User: The target is a WYL domain-containing protein from Nocardioides.

Target sequence: MGQPAAKVVRRLTRAHEKDRAVRLRLGGRRRPTWGYVLALTDSWVVVHVLTDGYFLDEVTLVRLQDVERVDKDPAPDFTRRVVDGLGVPVATLDAAPGATLGLLLRSLADRGRLVLLHQRVAPDYLHVEVGIILAVGKKHLKFHAVKGDGRWWPTWGRRQLARIERVSVGGRYLAALERFGDPPPAHDTGS

Starting binder: MYHVNTVPYEELDAFLKQAFIEYPDATVYAVRDGDRYVPIVDDGKGRQLTSEEVMAIANRVRR

Predicted complex (target, then binder):
């Protein structure tokens, strides 16, 4: 786990420029992440994920350093044709190469939009939760977690940006919670 | 190594979703065990799920 390989960056850049799906092999994982590159920064790649065949689902932020290999889609024109025919548009995202995670989260997580977070809270411990981002500061974000049945935890709390390893937004599961869960409580987070 | 109640990293989202279906008040953590994770589920009512209960969730996700 170190600096992203030049080959990985080159392949992600080309796929992004050509609007072609890619398959990302992430460290220690058996199944590739398949989808469209929406943005590539110095530290993050943003992918609109394909699941269950050609169905666009969530948008996922992955640390670039976690990408071990990038494989081409074997039939990129066919993949795009099916995706377009299924009627869910590939998302767009404008991000500068120097964009931080915080800037990406401000762009992706509109007010009230649910995200799924993976946080490394200790070297061997991940915390996995769903909620909304209320505000993004320099080192922390303010986060209000939701329960599995759409009720909200009583209070919001801070999450350290440096501990975040993966964020997902959108997709079928989170959209269902957004649409059918309780409305978010009113917040005054200041900044 | 025998990993009856572990999930690979890429299945943690599905595990969380399944845990939420079965235990809506759940808080989910995962402890790294090599390239896999042992989920830990607090049911939100003062009880941590047993290994058997965690394994049941993991098995439903694995398929």
């Amino acid at each position: 786990m170190g600096q992203p390989a030049a080959k990985v960056v080159r392949r992600l850049t080309r796929a992004h420029e050509k609007d072609r799906a890619v398959r990302l092999r992430l460290g220690g994982r058996r199944r590739p992440t398949w989808g469209y590159v929406l943005a590539l920064t110095d530290s993050w790649v943003v992918v609109h994920v394909l699941t269950d065949g050609y169905f666009l689902d969530e948008v996922t932020l992955v640390r670039l350093q976690d990408v071990e290999r990038v494989d081409k889609d074997p039939a990129p024109d066919f993949t795009r044709r099916v995706v377009d025919g299924l009627g869910v548009p590939v998302a767009t995202l404008d991000a500068a190469p120097g964009a931080t995670l915080g800037l990406l989260l401000r762009s992706l997580a509109d007010r009230g939009r649910l995200v799924l977070l993976h946080q490394r809270v200790a070297p061997d411990y991940l915390h996995v939760e769903v909620g909304i981002i209320l505000a993004v500061g320099k080192k922390h974000l303010k986060f209000h977690a939701v329960k599995g049945d759409g009720r909200w935890w009583p209070t919001w709390g801070r999450r350290q940006l440096a501990r975040i390893e993966r964020v997902s937004v959108g997709g079928r599961y989170l959209a269902a919670l957004e649409r059918f869960g309780d409305p978010p409580p009113a917040h005054d987070t200041g900044s | 190594m025998y990993h009856v109640n572990t999930v690979p990293y890429e299945e943690l989202d599905a595990f969380l979703k399944q845990a939420f279906i079965e235990y809506p008040d759940a808080t989910v953590y995962a402890v790294r065990d090599g390239d896999r994770y042992v989920p830990i589920v607090d049911d939100g009512k003062g009880r941590q799920l047993t290994s058997e209960e965690v394994m049941a969730i993991a098995n439903r996700v694995r398929r």

All structures and binding outcomes here are predictions, with no affinity measurements behind them.

The first candidate carries Arg32Thr in the binder's first strand. What happens?

Model: Arg32 rests against target Asp124 and shares a backbone hydrogen bond with it, while lying near the like charge of target Arg120. Predicted affinity decreases with threonine, so the starting binder remains the baseline. Thr32 keeps the backbone bond and hydrogen-bonds to Arg120, but binder Leu16 and Phe20 lose touch with target Glu129 and Lys147, respectively. Those losses may outweigh the relief of charge repulsion.

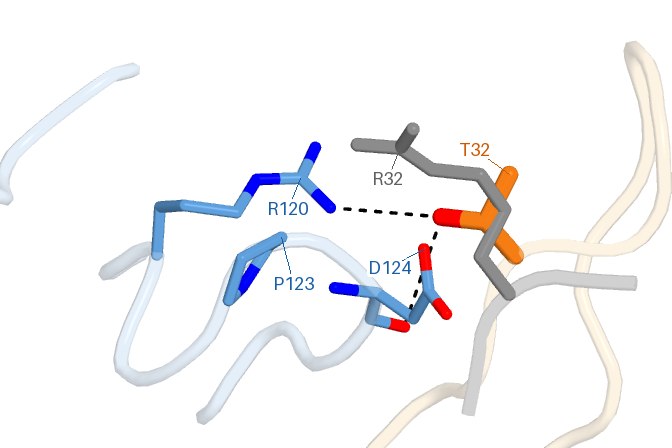
Arg32Thr, with the old side chain in gray, the new one in orange, and target Arg120, Pro123 and Asp124 in blue. The close-ups each come from a single predicted structure, whose polar contacts are dashed; only those that persist from model to model count as bonds in the text.

User: What about Val4Pro, in a loop near the binder's N-terminus?

Model: Val4 has no lasting contact with the target. Predicted affinity is about the same, and the baseline stays. Proline makes no lasting contact either, which probably explains the indifference.

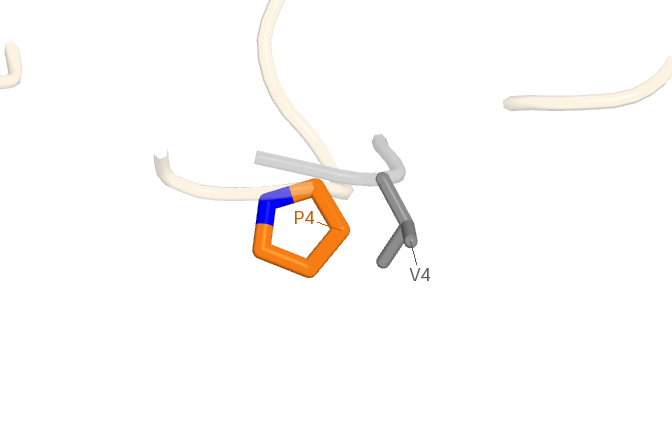
Val4Pro, with no target residue near enough to draw.

User: And Asn5Asp, next door?

Model: Asn5 also sits outside the interface. The mutation leaves predicted affinity essentially unchanged and is not kept. The added negative charge finds no steady partner on the target.

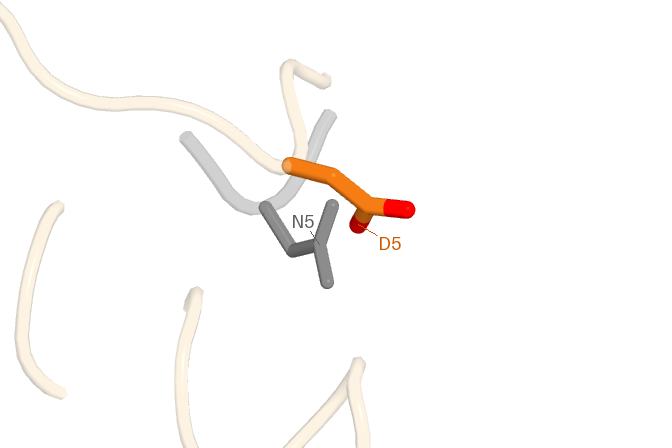
Asn5Asp, with no target residue within drawing range.

User: How does Ala56Glu fare in the second helix?

Model: Ala56 does not engage the target. Predicted affinity holds level, so alanine stays. Glu56 is likewise uninvolved. Elsewhere, target Arg30 gains a contact with binder Pro8 and a salt bridge with binder Glu11, without apparent benefit.

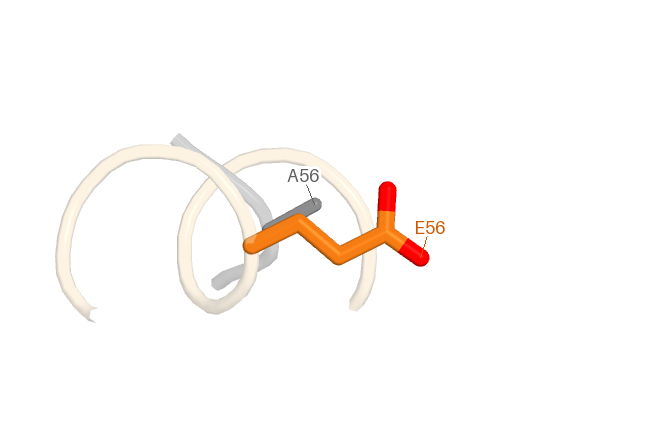
Ala56Glu, too far from the target for any of its residues to appear.

User: What does Leu12Phe do in the first helix?

Model: Leu12 lies against target His118. There is no real change in predicted affinity, and the baseline stands. Phe12 touches target Val128 instead, while binder Tyr9 trades target His118 and Leu126 for Arg30 and a hydrogen bond to Arg166. The gains and losses plausibly cancel.

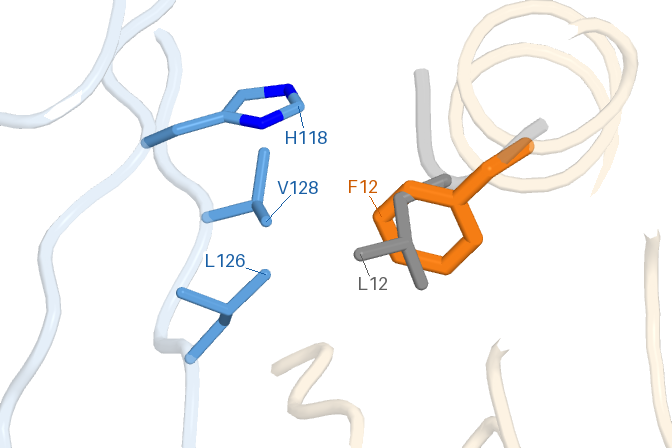
Leu12Phe beside target His118, Leu126 and Val128.

User: Suppose Glu10Val, in the first helix, is paired with Arg32Asn?

Model: Glu10 leans on target Arg29, and Arg32 pairs with target Asp124. Predicted affinity decreases, and neither mutation is kept. Val10 only grazes target Thr33, while Asn32 preserves the backbone bond. Binder Leu16 and Phe20 lose the same contacts as with Arg32Thr, suggesting that replacing the arginine subtly alters the fit, although Glu10Val may share responsibility.

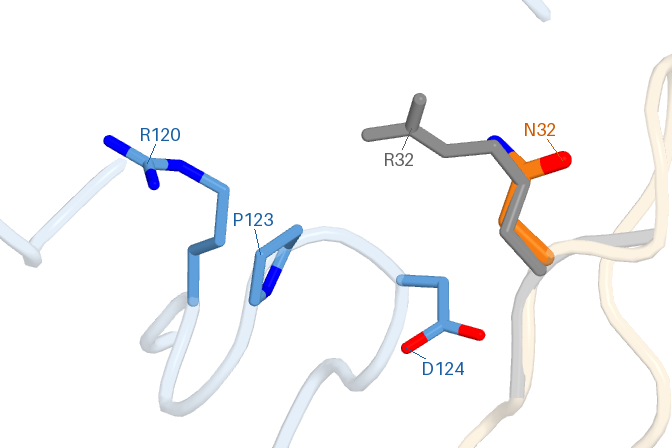
Arg32Asn with target Arg120, Pro123 and Asp124.

User: How about Lys17Val in the first helix, with Pro24Gln in the following loop?

Model: Lys17 contacts target Tyr173. Pro24 sits against target Gly148 and Asp149, with a backbone hydrogen bond to Gly148. Predicted affinity stays about where it is, and so does the baseline. Val17 touches target Leu116, and Gln24 adds a backbone bond to Asp149. The binder also shifts, taking its Tyr9 away from target His118 and Leu126, which may offset the new contacts.

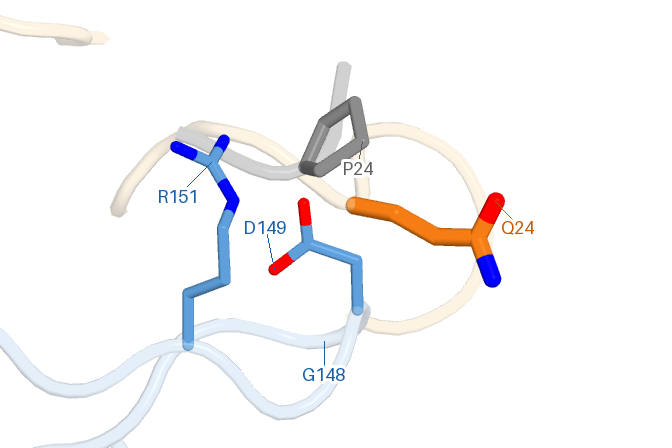
Pro24Gln next to target Gly148, Asp149 and Arg151.

User: What follows from Leu16Ile and Phe20Gln, both in the first helix?

Model: Leu16 nestles against target Leu116, Val128 and Glu129, and Phe20 covers target Val130, Lys147 and Gly148. Together the mutations decrease predicted affinity, so both are dropped. Ile16 retains only Val128, and Gln20 gives up the ring's contacts for a hydrogen bond to target Tyr173. Lost hydrophobic packing is the likely cause, though the two effects cannot be separated.

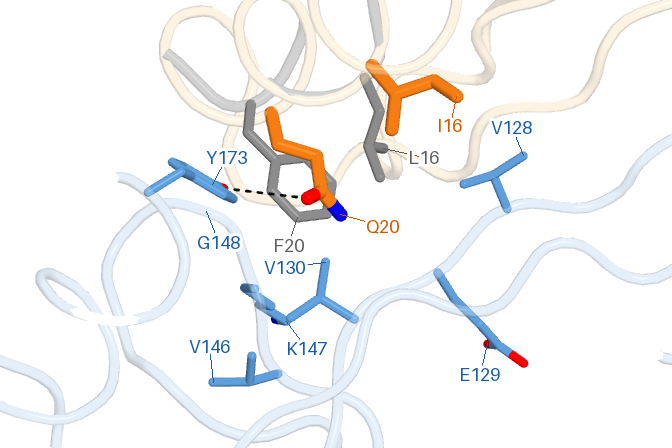
Leu16Ile and Phe20Gln among target residues including Val128, Val130, Lys147 and Tyr173.

User: The next candidate combines Lys17Arg with Met55Arg, in the second helix. What is the result?

Model: Lys17 touches target Tyr173, whereas Met55 has no steady partner on the target. Predicted affinity increases, and this candidate becomes the baseline. Arg17 still meets Tyr173, and Arg55 stays off the interface. Binder Tyr9 gains a hydrogen bond to target Glu165, while binder Leu12 leaves target His118. Arginine's flat charged group may suit the aromatic ring of Tyr173, but neither mutation can be credited alone.

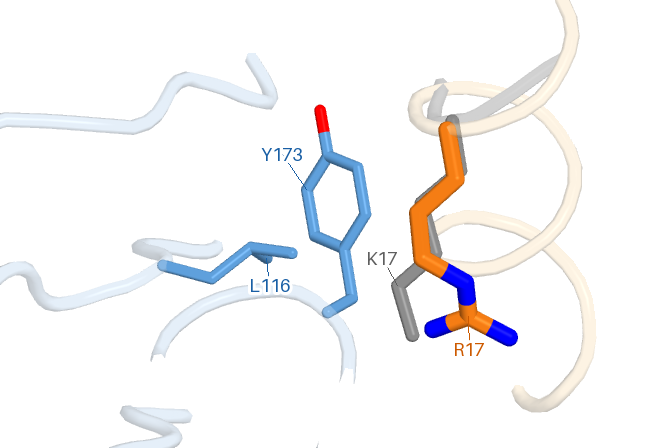
Lys17Arg with target Leu116 and Tyr173.

User: What does Val4Pro do on this new baseline?

Model: Val4 still lies outside the interface. Predicted affinity is again about level, and valine stays. Pro4 gains no steady contact, consistent with this position contributing little.

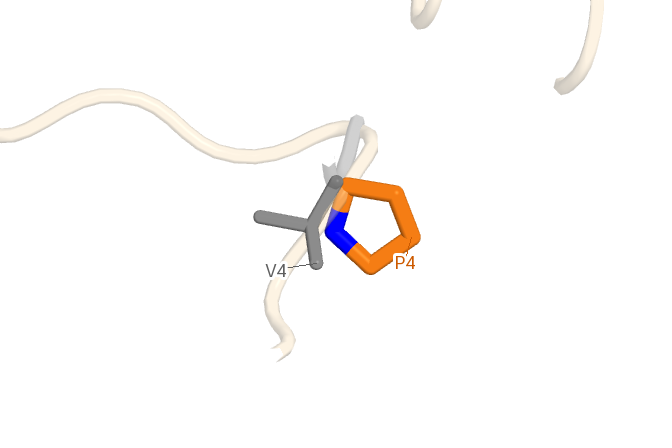
Val4Pro, without any target residue close enough to show.

User: And Asp25Leu, in the loop before the first strand?

Model: Asp25 forms salt bridges with target Lys147 and Arg151. Predicted affinity decreases sharply, so aspartate is retained. Leu25 merely brushes those residues and target Asp149. A hydrocarbon side chain cannot pair with the positive charges, which probably accounts for the loss.

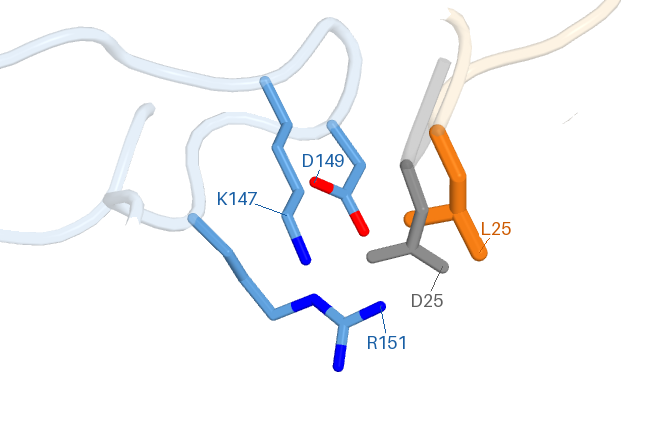
Asp25Leu near target Lys147, Asp149 and Arg151.

User: What happens with Pro8Arg, just before the first helix?

Model: Pro8 makes no persistent target contact. The mutation increases predicted affinity and joins the baseline. Arg8 reaches target Arg30, and binder Leu12 regains target His118. Extra packing or a more flexible loop may help, but the two arginines share a positive charge, so the contacts offer no clear explanation.

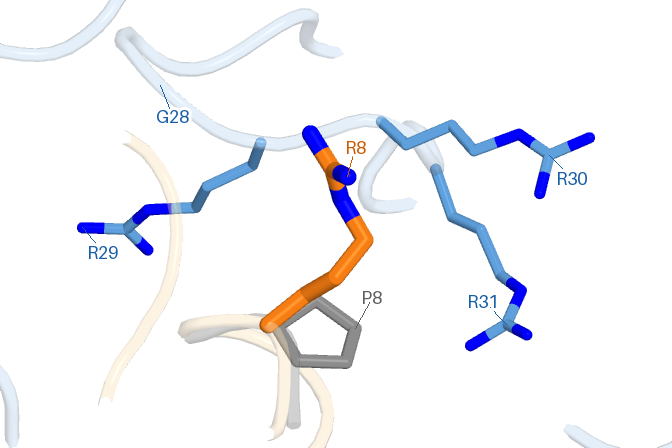
Pro8Arg alongside target Gly28, Arg29, Arg30 and Arg31.

User: How does Leu16Phe do together with Val31Ile, in the first strand?

Model: Leu16 fits against target Leu116, Val128 and Glu129, and Val31 against target Tyr125. There is a large decrease in predicted affinity, and the pair is discarded. Ile31 keeps Tyr125, but Phe16 holds only Val128, and binder Tyr9 loses packing against target His118, Leu126 and Glu165. Since isoleucine at position 16 loses the same local contacts, leucine's shape seems to matter, although neither substitution appears on its own.

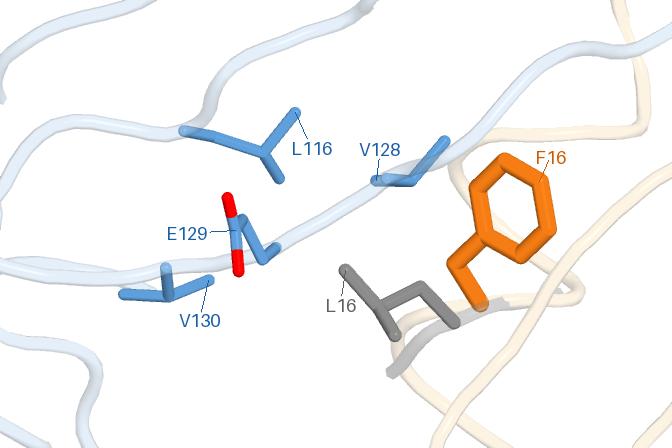
Leu16Phe with target Leu116, Val128, Glu129 and Val130.

User: What about Tyr9Trp, at the start of the first helix?

Model: Tyr9 touches target Arg29, His118, Leu126 and Glu165, hydrogen-bonding to His118 and Glu165. With tryptophan, predicted affinity decreases steeply, so tyrosine remains. Trp9 lies against target Leu26 and Arg166 instead and makes neither bond. The bulkier ring, lacking a hydroxyl, probably fits this partly polar site poorly.

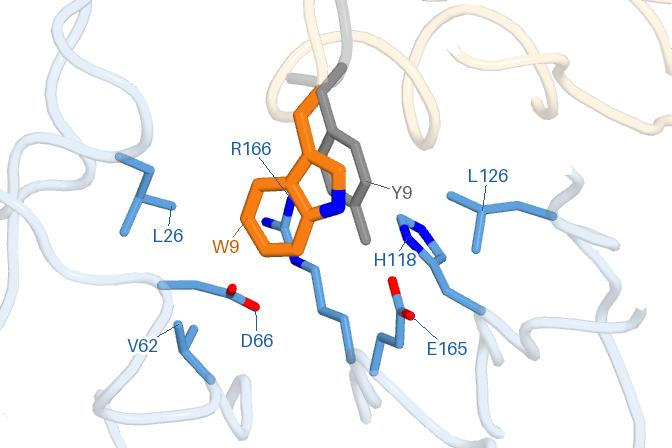
Tyr9Trp amid target residues including Leu26, His118, Leu126, Glu165 and Arg166.

User: And Asp13Ser, one turn along that helix?

Model: Asp13 contacts target Leu116 and hydrogen-bonds to target His118, but sits near the negative charge of target Glu58. Predicted affinity increases, and the mutation enters the baseline. Ser13 keeps Leu116, although neither it nor binder Tyr9 now hydrogen-bonds to His118. Tyr9 gains packing against target Arg166, as does binder Val28 against target Val128. Removing the charge repulsion plausibly outweighs the lost bonds.

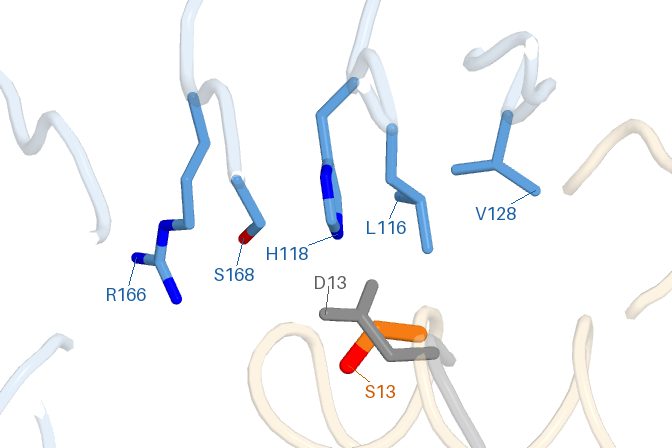
Asp13Ser with target Leu116, His118, Val128, Arg166 and Ser168.

User: Which design is best overall?

Model: It is the one carrying Pro8Arg, Asp13Ser, Lys17Arg and Met55Arg. Its predicted affinity shows a large increase over the starting binder, and its interface is modelled with confidence.

Final binder: MYHVNTVRYEELSAFLRQAFIEYPDATVYAVRDGDRYVPIVDDGKGRQLTSEEVRAIANRVRR

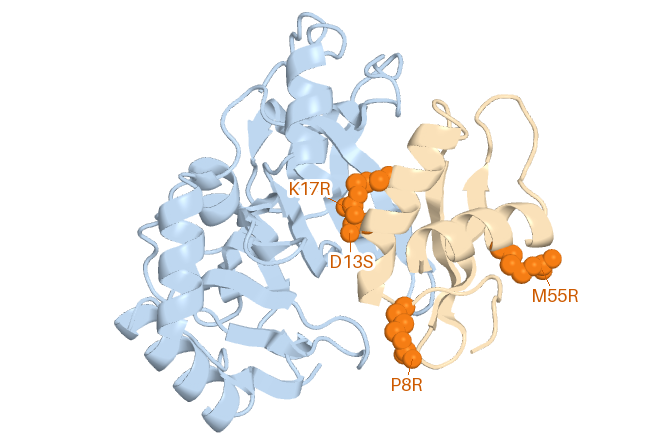
The final complex, with the target in pale blue, the binder in pale orange and the mutated side chains as orange spheres.

User: What does this target want from a binder?

Model: The predictions favor a strand paired with the target's own, through backbone hydrogen bonds from binder Val28, Ala30 and Arg32 to target Val128, Leu126 and Asp124. Binder Tyr29, Val31 and Tyr37 add packing along it. Arginine is preferred at position 32 despite nearby target Arg120, and in the final model it forms a salt bridge with Asp124.

On the binder's first helix, they favor Tyr9 for its ring and its hydrogen bond to target Glu165, a small neutral serine at 13, and hydrophobic Leu16 and Phe20 over target Leu116, Val128 and Val130. In the following loop, acidic Asp25 complements target Lys147 and Arg151. Binder Arg8 is favored for less clear reasons, and Arg17 has support only in combination with Arg55.

The changes to avoid most are leucine at 25, tryptophan at 9, and Leu16Phe with Val31Ile. Shorter polar residues at 32, or Leu16Ile with Phe20Gln, also accompany lower predicted affinity, while the substitutions at 4, 5, 12 and 56 make little predicted difference.